The starting design is a nanobody modelled against a helix-turn-helix domain protein from Gammaproteobacteria, with its CDR loops and part of its framework resting on a largely helical surface. All structures and outcomes here are computed, and none comes from an experiment.

Target: MKSTLTDEQKQNLLIDLLRQHMLGELTQGQLLKYLRKQFLGISQGEFADQVGVSRRSLTDIELDKGSPAQAMINKVFEPFGVKSSLAPIEPHLACYLLVGKTLG

Starting nanobody: QVQLQESGGGLVQPGGSLRLSCTASESISSFFHIGWYRQISGKERELVARILIEYGLPDYSDSVKGRFTITRDNTKNTVYLQMNSLKRGDTAVYYCNALDVRSDRARFIWGQGTQVTVSS

Numbering runs sequentially along each chain, not by an antibody scheme. The binder's Phe32, in CDR1, lies against target Gln11, Leu14, Phe39 and Phe80. In CDR3, Leu99 and Ala106 meet target Leu40, Phe108 covers target Gln50 and Pro79, and Arg105 pairs with target Glu46. Binder Tyr37, Leu47 and Arg50 surround target Glu78, while binder Glu44 pairs with target Lys75.

Each mutant changes the binder and is compared with the incumbent, the best design so far.

Glu54 in CDR2 rests against target Gln11. What does p.Glu54Trp do?

Result: The calculation favors this mutant, which becomes the incumbent. Trp54 keeps Gln11 and adds target Lys10 and Phe39, while binder Val101 loses its packing on Lys10. Neighboring Tyr55 gains contact with target Leu14 and a hydrogen bond to the Phe80 backbone. The broad indole probably covers this partly nonpolar surface better than a carboxylate can.

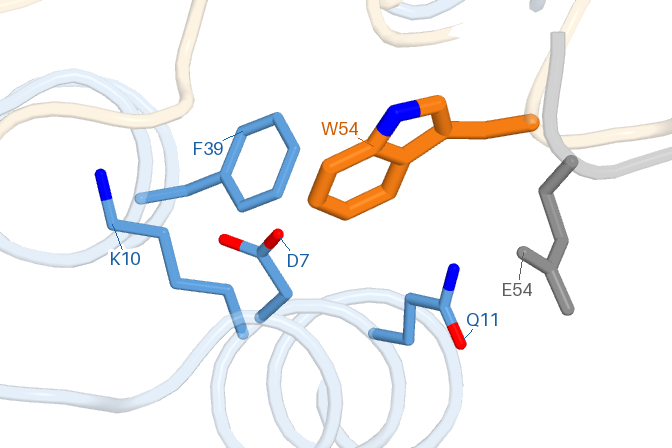
Close-up of p.Glu54Trp near target Asp7, Lys10, Gln11 and Phe39, with the old side chain gray, the new one orange and target residues blue. Only one of the repeated predictions is pictured each time, with dashes for its possible hydrogen bonds; the description keeps to bonds found in a majority of the models.

Phe32 now touches target Leu14, Phe39 and Phe80. How does p.Phe32Tyr fare?

Result: It is inferior by the score. Tyr32 keeps those contacts and hydrogen-bonds to the Phe80 backbone, but binder Tyr55 loses its own bond there and its contact with Leu14. The added hydroxyl may compete with Tyr55.

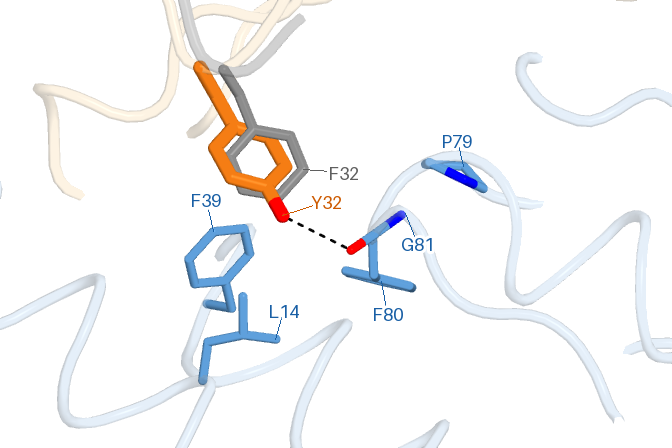
p.Phe32Tyr beside target Leu14, Phe39, Pro79, Phe80 and Gly81.

Asp104 in CDR3 only grazes target Ser3, Thr4, Leu40 and Gly41. What follows from p.Asp104Glu?

Result: The score is essentially unchanged, and the incumbent stays. The longer acid also brushes target Lys2 and Lys10, apparently too loosely for the opposite charges to matter.

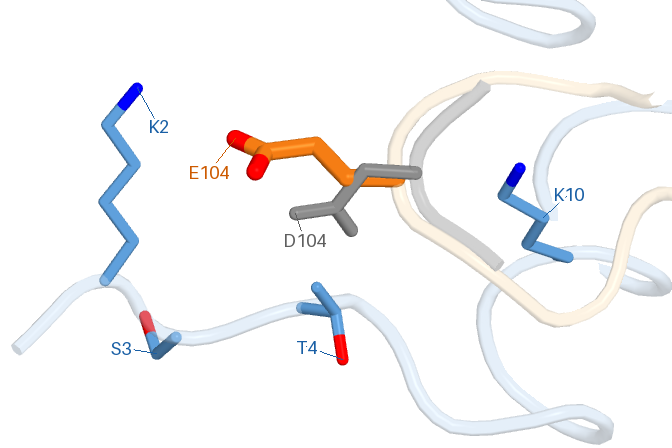
p.Asp104Glu with target Lys2, Ser3, Thr4 and Lys10.

Tyr55 in CDR2 lies on target Leu14, Phe80 and Gly81 and hydrogen-bonds to the Phe80 backbone. How does p.Tyr55Pro compare?

Result: This mutant is disfavored by the calculation. Pro55 makes no lasting contact. Binder Val101 regains target Lys10, but hydrogen bonds from binder His33 to target Pro79 and from binder Ser103 to Lys10 disappear. Proline likely lacks the reach to replace the phenol ring.

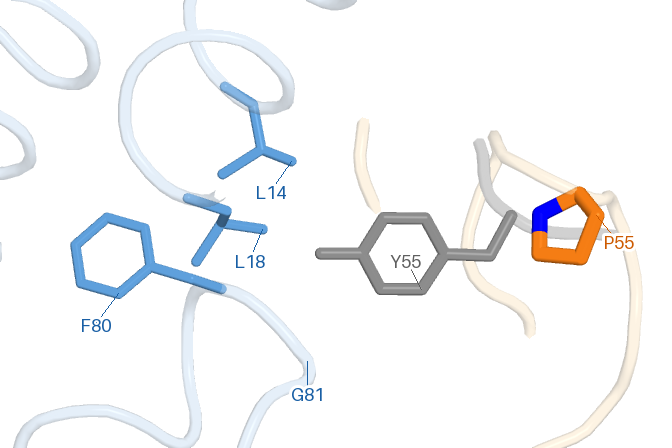
p.Tyr55Pro near target Leu14, Leu18, Phe80 and Gly81.

Phe108 in CDR3 sits against target Leu40, Gln50 and Pro79. What happens with p.Phe108Ser?

Result: By the score, it is far inferior. No reliable binding pose is predicted, so new contacts cannot be described. A small polar side chain presumably leaves the nonpolar surfaces of Leu40 and Pro79 uncovered.

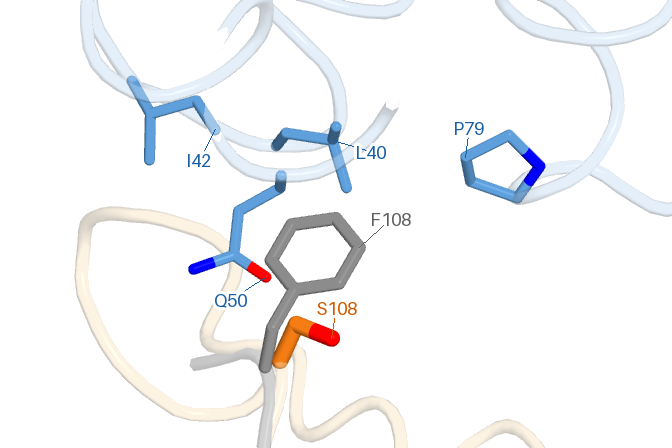
p.Phe108Ser overlaid on the incumbent's pose, with target Leu40, Ile42, Gln50 and Pro79.

Phe32 has its ring among target Leu14, Phe39 and Phe80. What is the effect of p.Phe32Met?

Result: The calculation rates the two about equally, so Phe32 stays. Met32 retains only Phe39, and binder Tyr55 loses target Leu14. The contacts do not explain the tie, though flexible, nonpolar methionine may fill the space adequately.

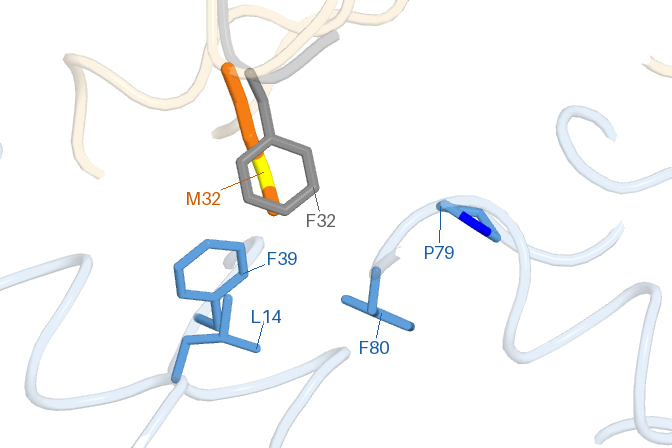
p.Phe32Met among target Leu14, Phe39, Pro79 and Phe80.

Leu99 in CDR3 contacts target Leu40 and Pro79. How does p.Leu99Arg perform?

Result: The calculation strongly disfavors it and cannot place the nanobody with confidence. Arginine probably forces a long, charged group into a nonpolar spot where losing its surrounding water is costly.

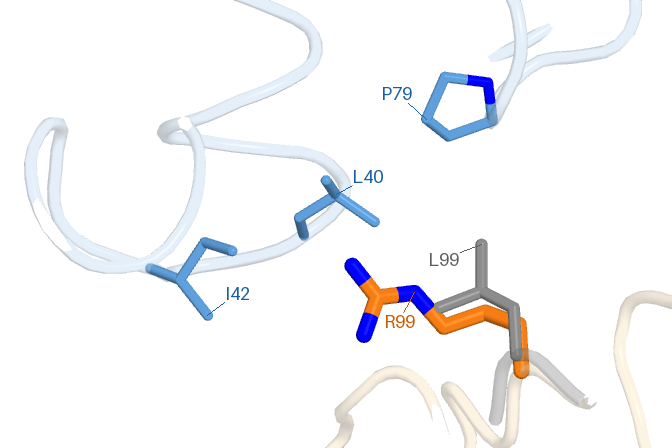
p.Leu99Arg overlaid on the incumbent's pose, with target Leu40, Ile42 and Pro79.

Phe108 spans target Leu40, Gln50 and Pro79. What comes of p.Phe108Asp?

Result: This mutant is markedly inferior by the score, with no dependable pose. Like serine, aspartate removes the large hydrophobic ring, which suggests that lost packing is the shared problem. Burying a charge may add to it.

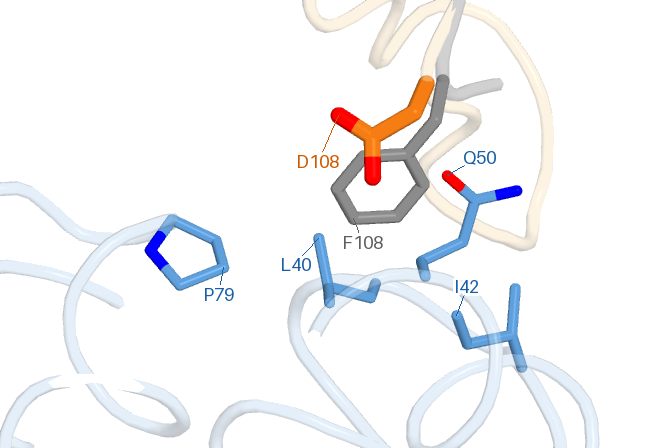
p.Phe108Asp overlaid on the incumbent's pose, with target Leu40, Ile42, Gln50 and Pro79.

Tyr55 combines a bond to the target's Phe80 backbone with packing on Leu14, Phe80 and Gly81. Where does p.Tyr55Ile rank?

Result: It is heavily disfavored by the calculation. Ile55 has no stable hold on the target, and binder Trp54 shifts from target Lys10 and Phe39 to Leu14 and Ile15. Hydrophobicity alone seems insufficient, since neither isoleucine nor proline supplies tyrosine's reach and hydroxyl.

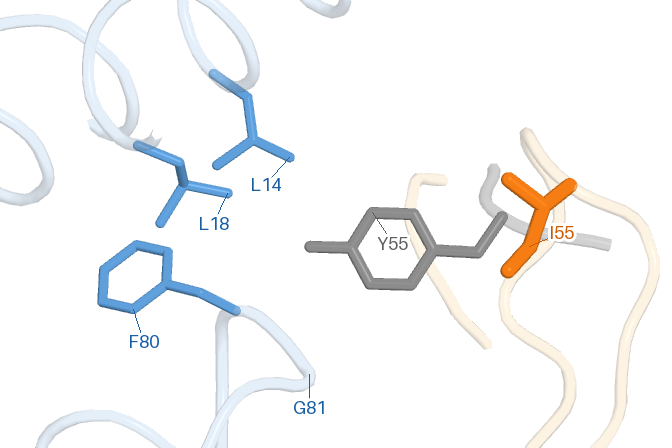
p.Tyr55Ile near target Leu14, Leu18, Phe80 and Gly81.

Phe32 nestles against target Leu14, Phe39 and Phe80. What does p.Phe32Ala bring?

Result: The mutant proves greatly inferior by the score, and its placement is uncertain. A methyl group probably leaves empty the space that phenylalanine or methionine can occupy.

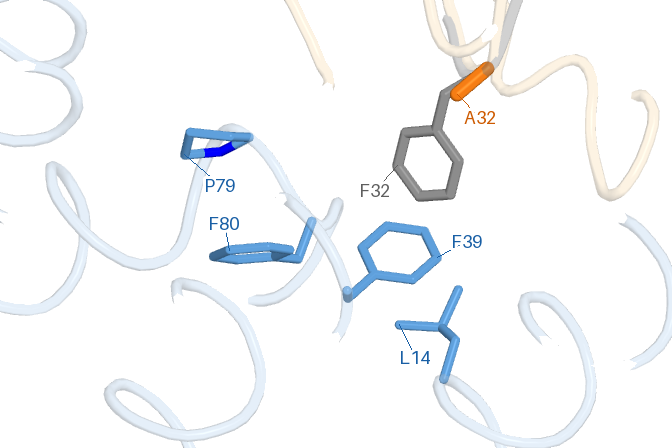
p.Phe32Ala overlaid on the incumbent's pose, with target Leu14, Phe39, Pro79 and Phe80.

His33 in CDR1 hydrogen-bonds to the backbone of target Pro79. How does p.His33Ser fare?

Result: Superior by the score, it becomes the incumbent and carries Trp54 forward. Ser33 makes no persistent target contact, so the contacts do not explain the gain. A smaller residue might ease crowding nearby.

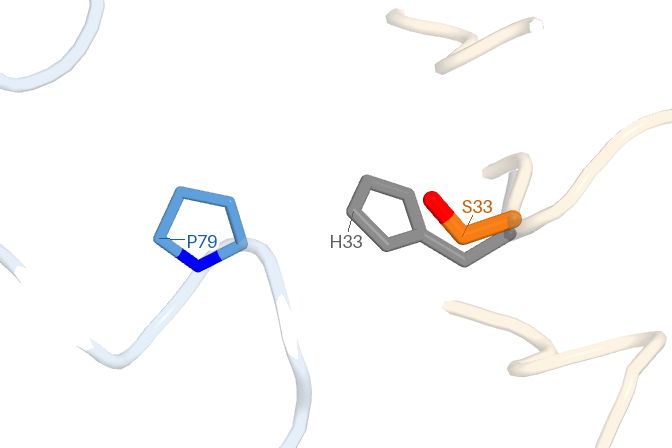
p.His33Ser beside target Pro79.

With Ser33 next to it, Phe32 still touches target Leu14, Phe39 and Phe80. What does p.Phe32Tyr do in this setting?

Result: The calculation again disfavors tyrosine. Tyr32 bonds to the Phe80 backbone but no longer packs against that residue. Binder Tyr55 loses its bond to Phe80, and binder Leu52 loses target Gly81. The repeated exchange supports the idea that the tyrosines compete.

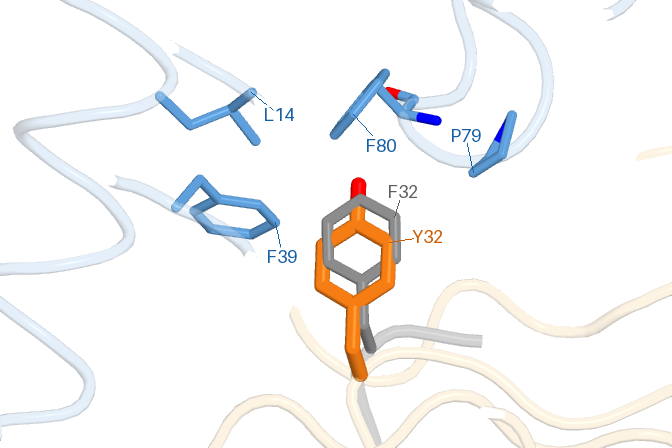
p.Phe32Tyr with target Leu14, Phe39, Pro79 and Phe80.

Asp104 now rests on target Ser3. How does p.Asp104His compare?

Result: It is level with the incumbent by the score and is not kept. His104 only skims target Ser3, Lys10, Leu40 and Gly41, suggesting that this peripheral position needs no negative charge.

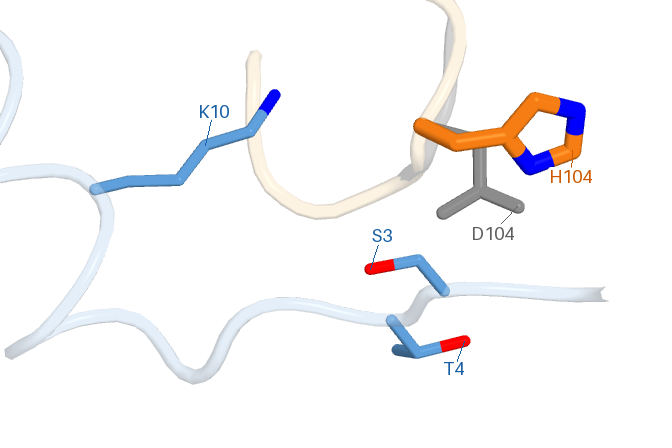
p.Asp104His near target Ser3, Thr4 and Lys10.

Asp104 leans on target Ser3 in the Ser33 background. What follows from p.Asp104Glu here?

Result: The calculation shows no real preference, so Asp104 remains. Glu104 has only fleeting contact with target Lys2, Thr4, Lys10, Leu40 and Gly41, again consistent with a tolerant edge position.

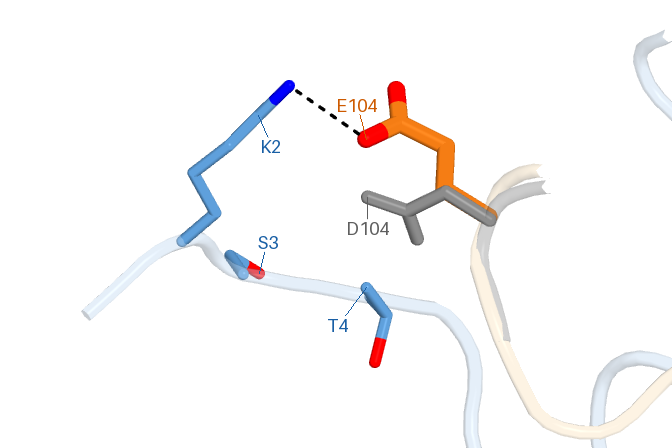
p.Asp104Glu with target Lys2, Ser3 and Thr4.

Arg50 in CDR2 lies against target Glu78 and hydrogen-bonds to its backbone. What is the effect of p.Arg50Lys?

Result: The score barely moves, and Arg50 stays. Lys50 preserves the backbone bond and exchanges packing for a salt bridge with Glu78. Binder Asp59 also comes close to Glu78, and that repulsion may offset the gain.

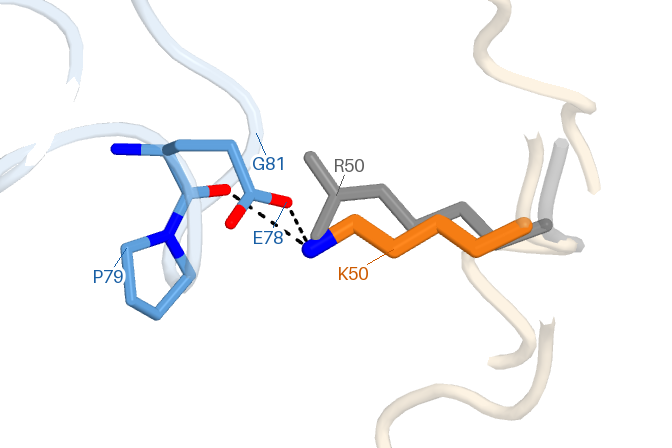
p.Arg50Lys beside target Glu78, Pro79 and Gly81.

Phe32 covers target Leu14, Phe39 and Phe80. How does p.Phe32Ile perform?

Result: It is strongly disfavored by the calculation, which finds no convincing pose. Isoleucine is nonpolar, but it branches near the backbone and probably cannot reach in as phenylalanine and methionine do.

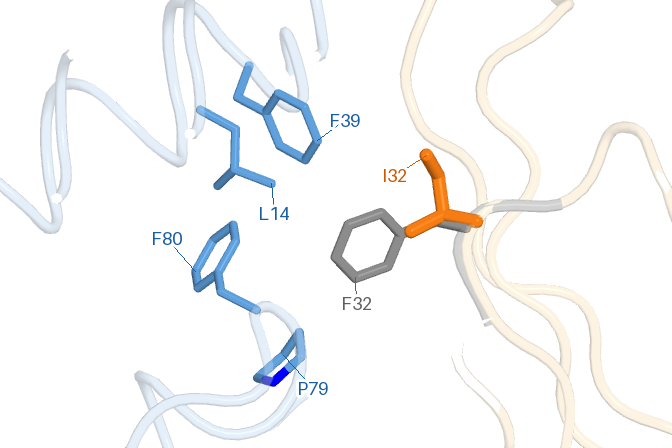
p.Phe32Ile overlaid on the incumbent's pose, with target Leu14, Phe39, Pro79 and Phe80.

The best design overall is p.His33Ser/p.Glu54Trp. It is far superior to the starting nanobody by the score, and its interface is predicted with confidence.

Final nanobody: QVQLQESGGGLVQPGGSLRLSCTASESISSFFSIGWYRQISGKERELVARILIWYGLPDYSDSVKGRFTITRDNTKNTVYLQMNSLKRGDTAVYYCNALDVRSDRARFIWGQGTQVTVSS

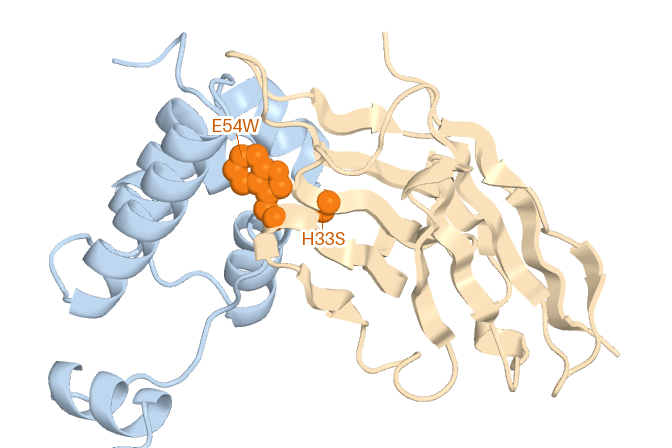
The whole final complex, with the target pale blue, the binder pale orange and side chains that differ from the start as orange spheres.

The predictions favor a binder that covers two nonpolar patches on this target. Around target Leu14, Phe39 and Phe80, binder position 32 needs a long, nonpolar side chain, phenylalanine or methionine. Tyr55 adds packing and a backbone hydrogen bond, while Trp54 extends coverage to target Lys10 and Gln11. Around target Leu40 and Pro79, the predictions favor keeping hydrophobic Leu99 and Phe108.

At the polar margin, arginine and lysine at binder position 50 serve about equally against target Glu78. Serine is preferred to histidine at 33, and position 104 accepts aspartate, glutamate or histidine. The modelled salt bridges to target Glu46 and Lys75 persist, but their importance is untested.

The calculations argue against alanine, isoleucine or tyrosine at 32, proline or isoleucine at 55, arginine at 99, and small polar or acidic residues at 108.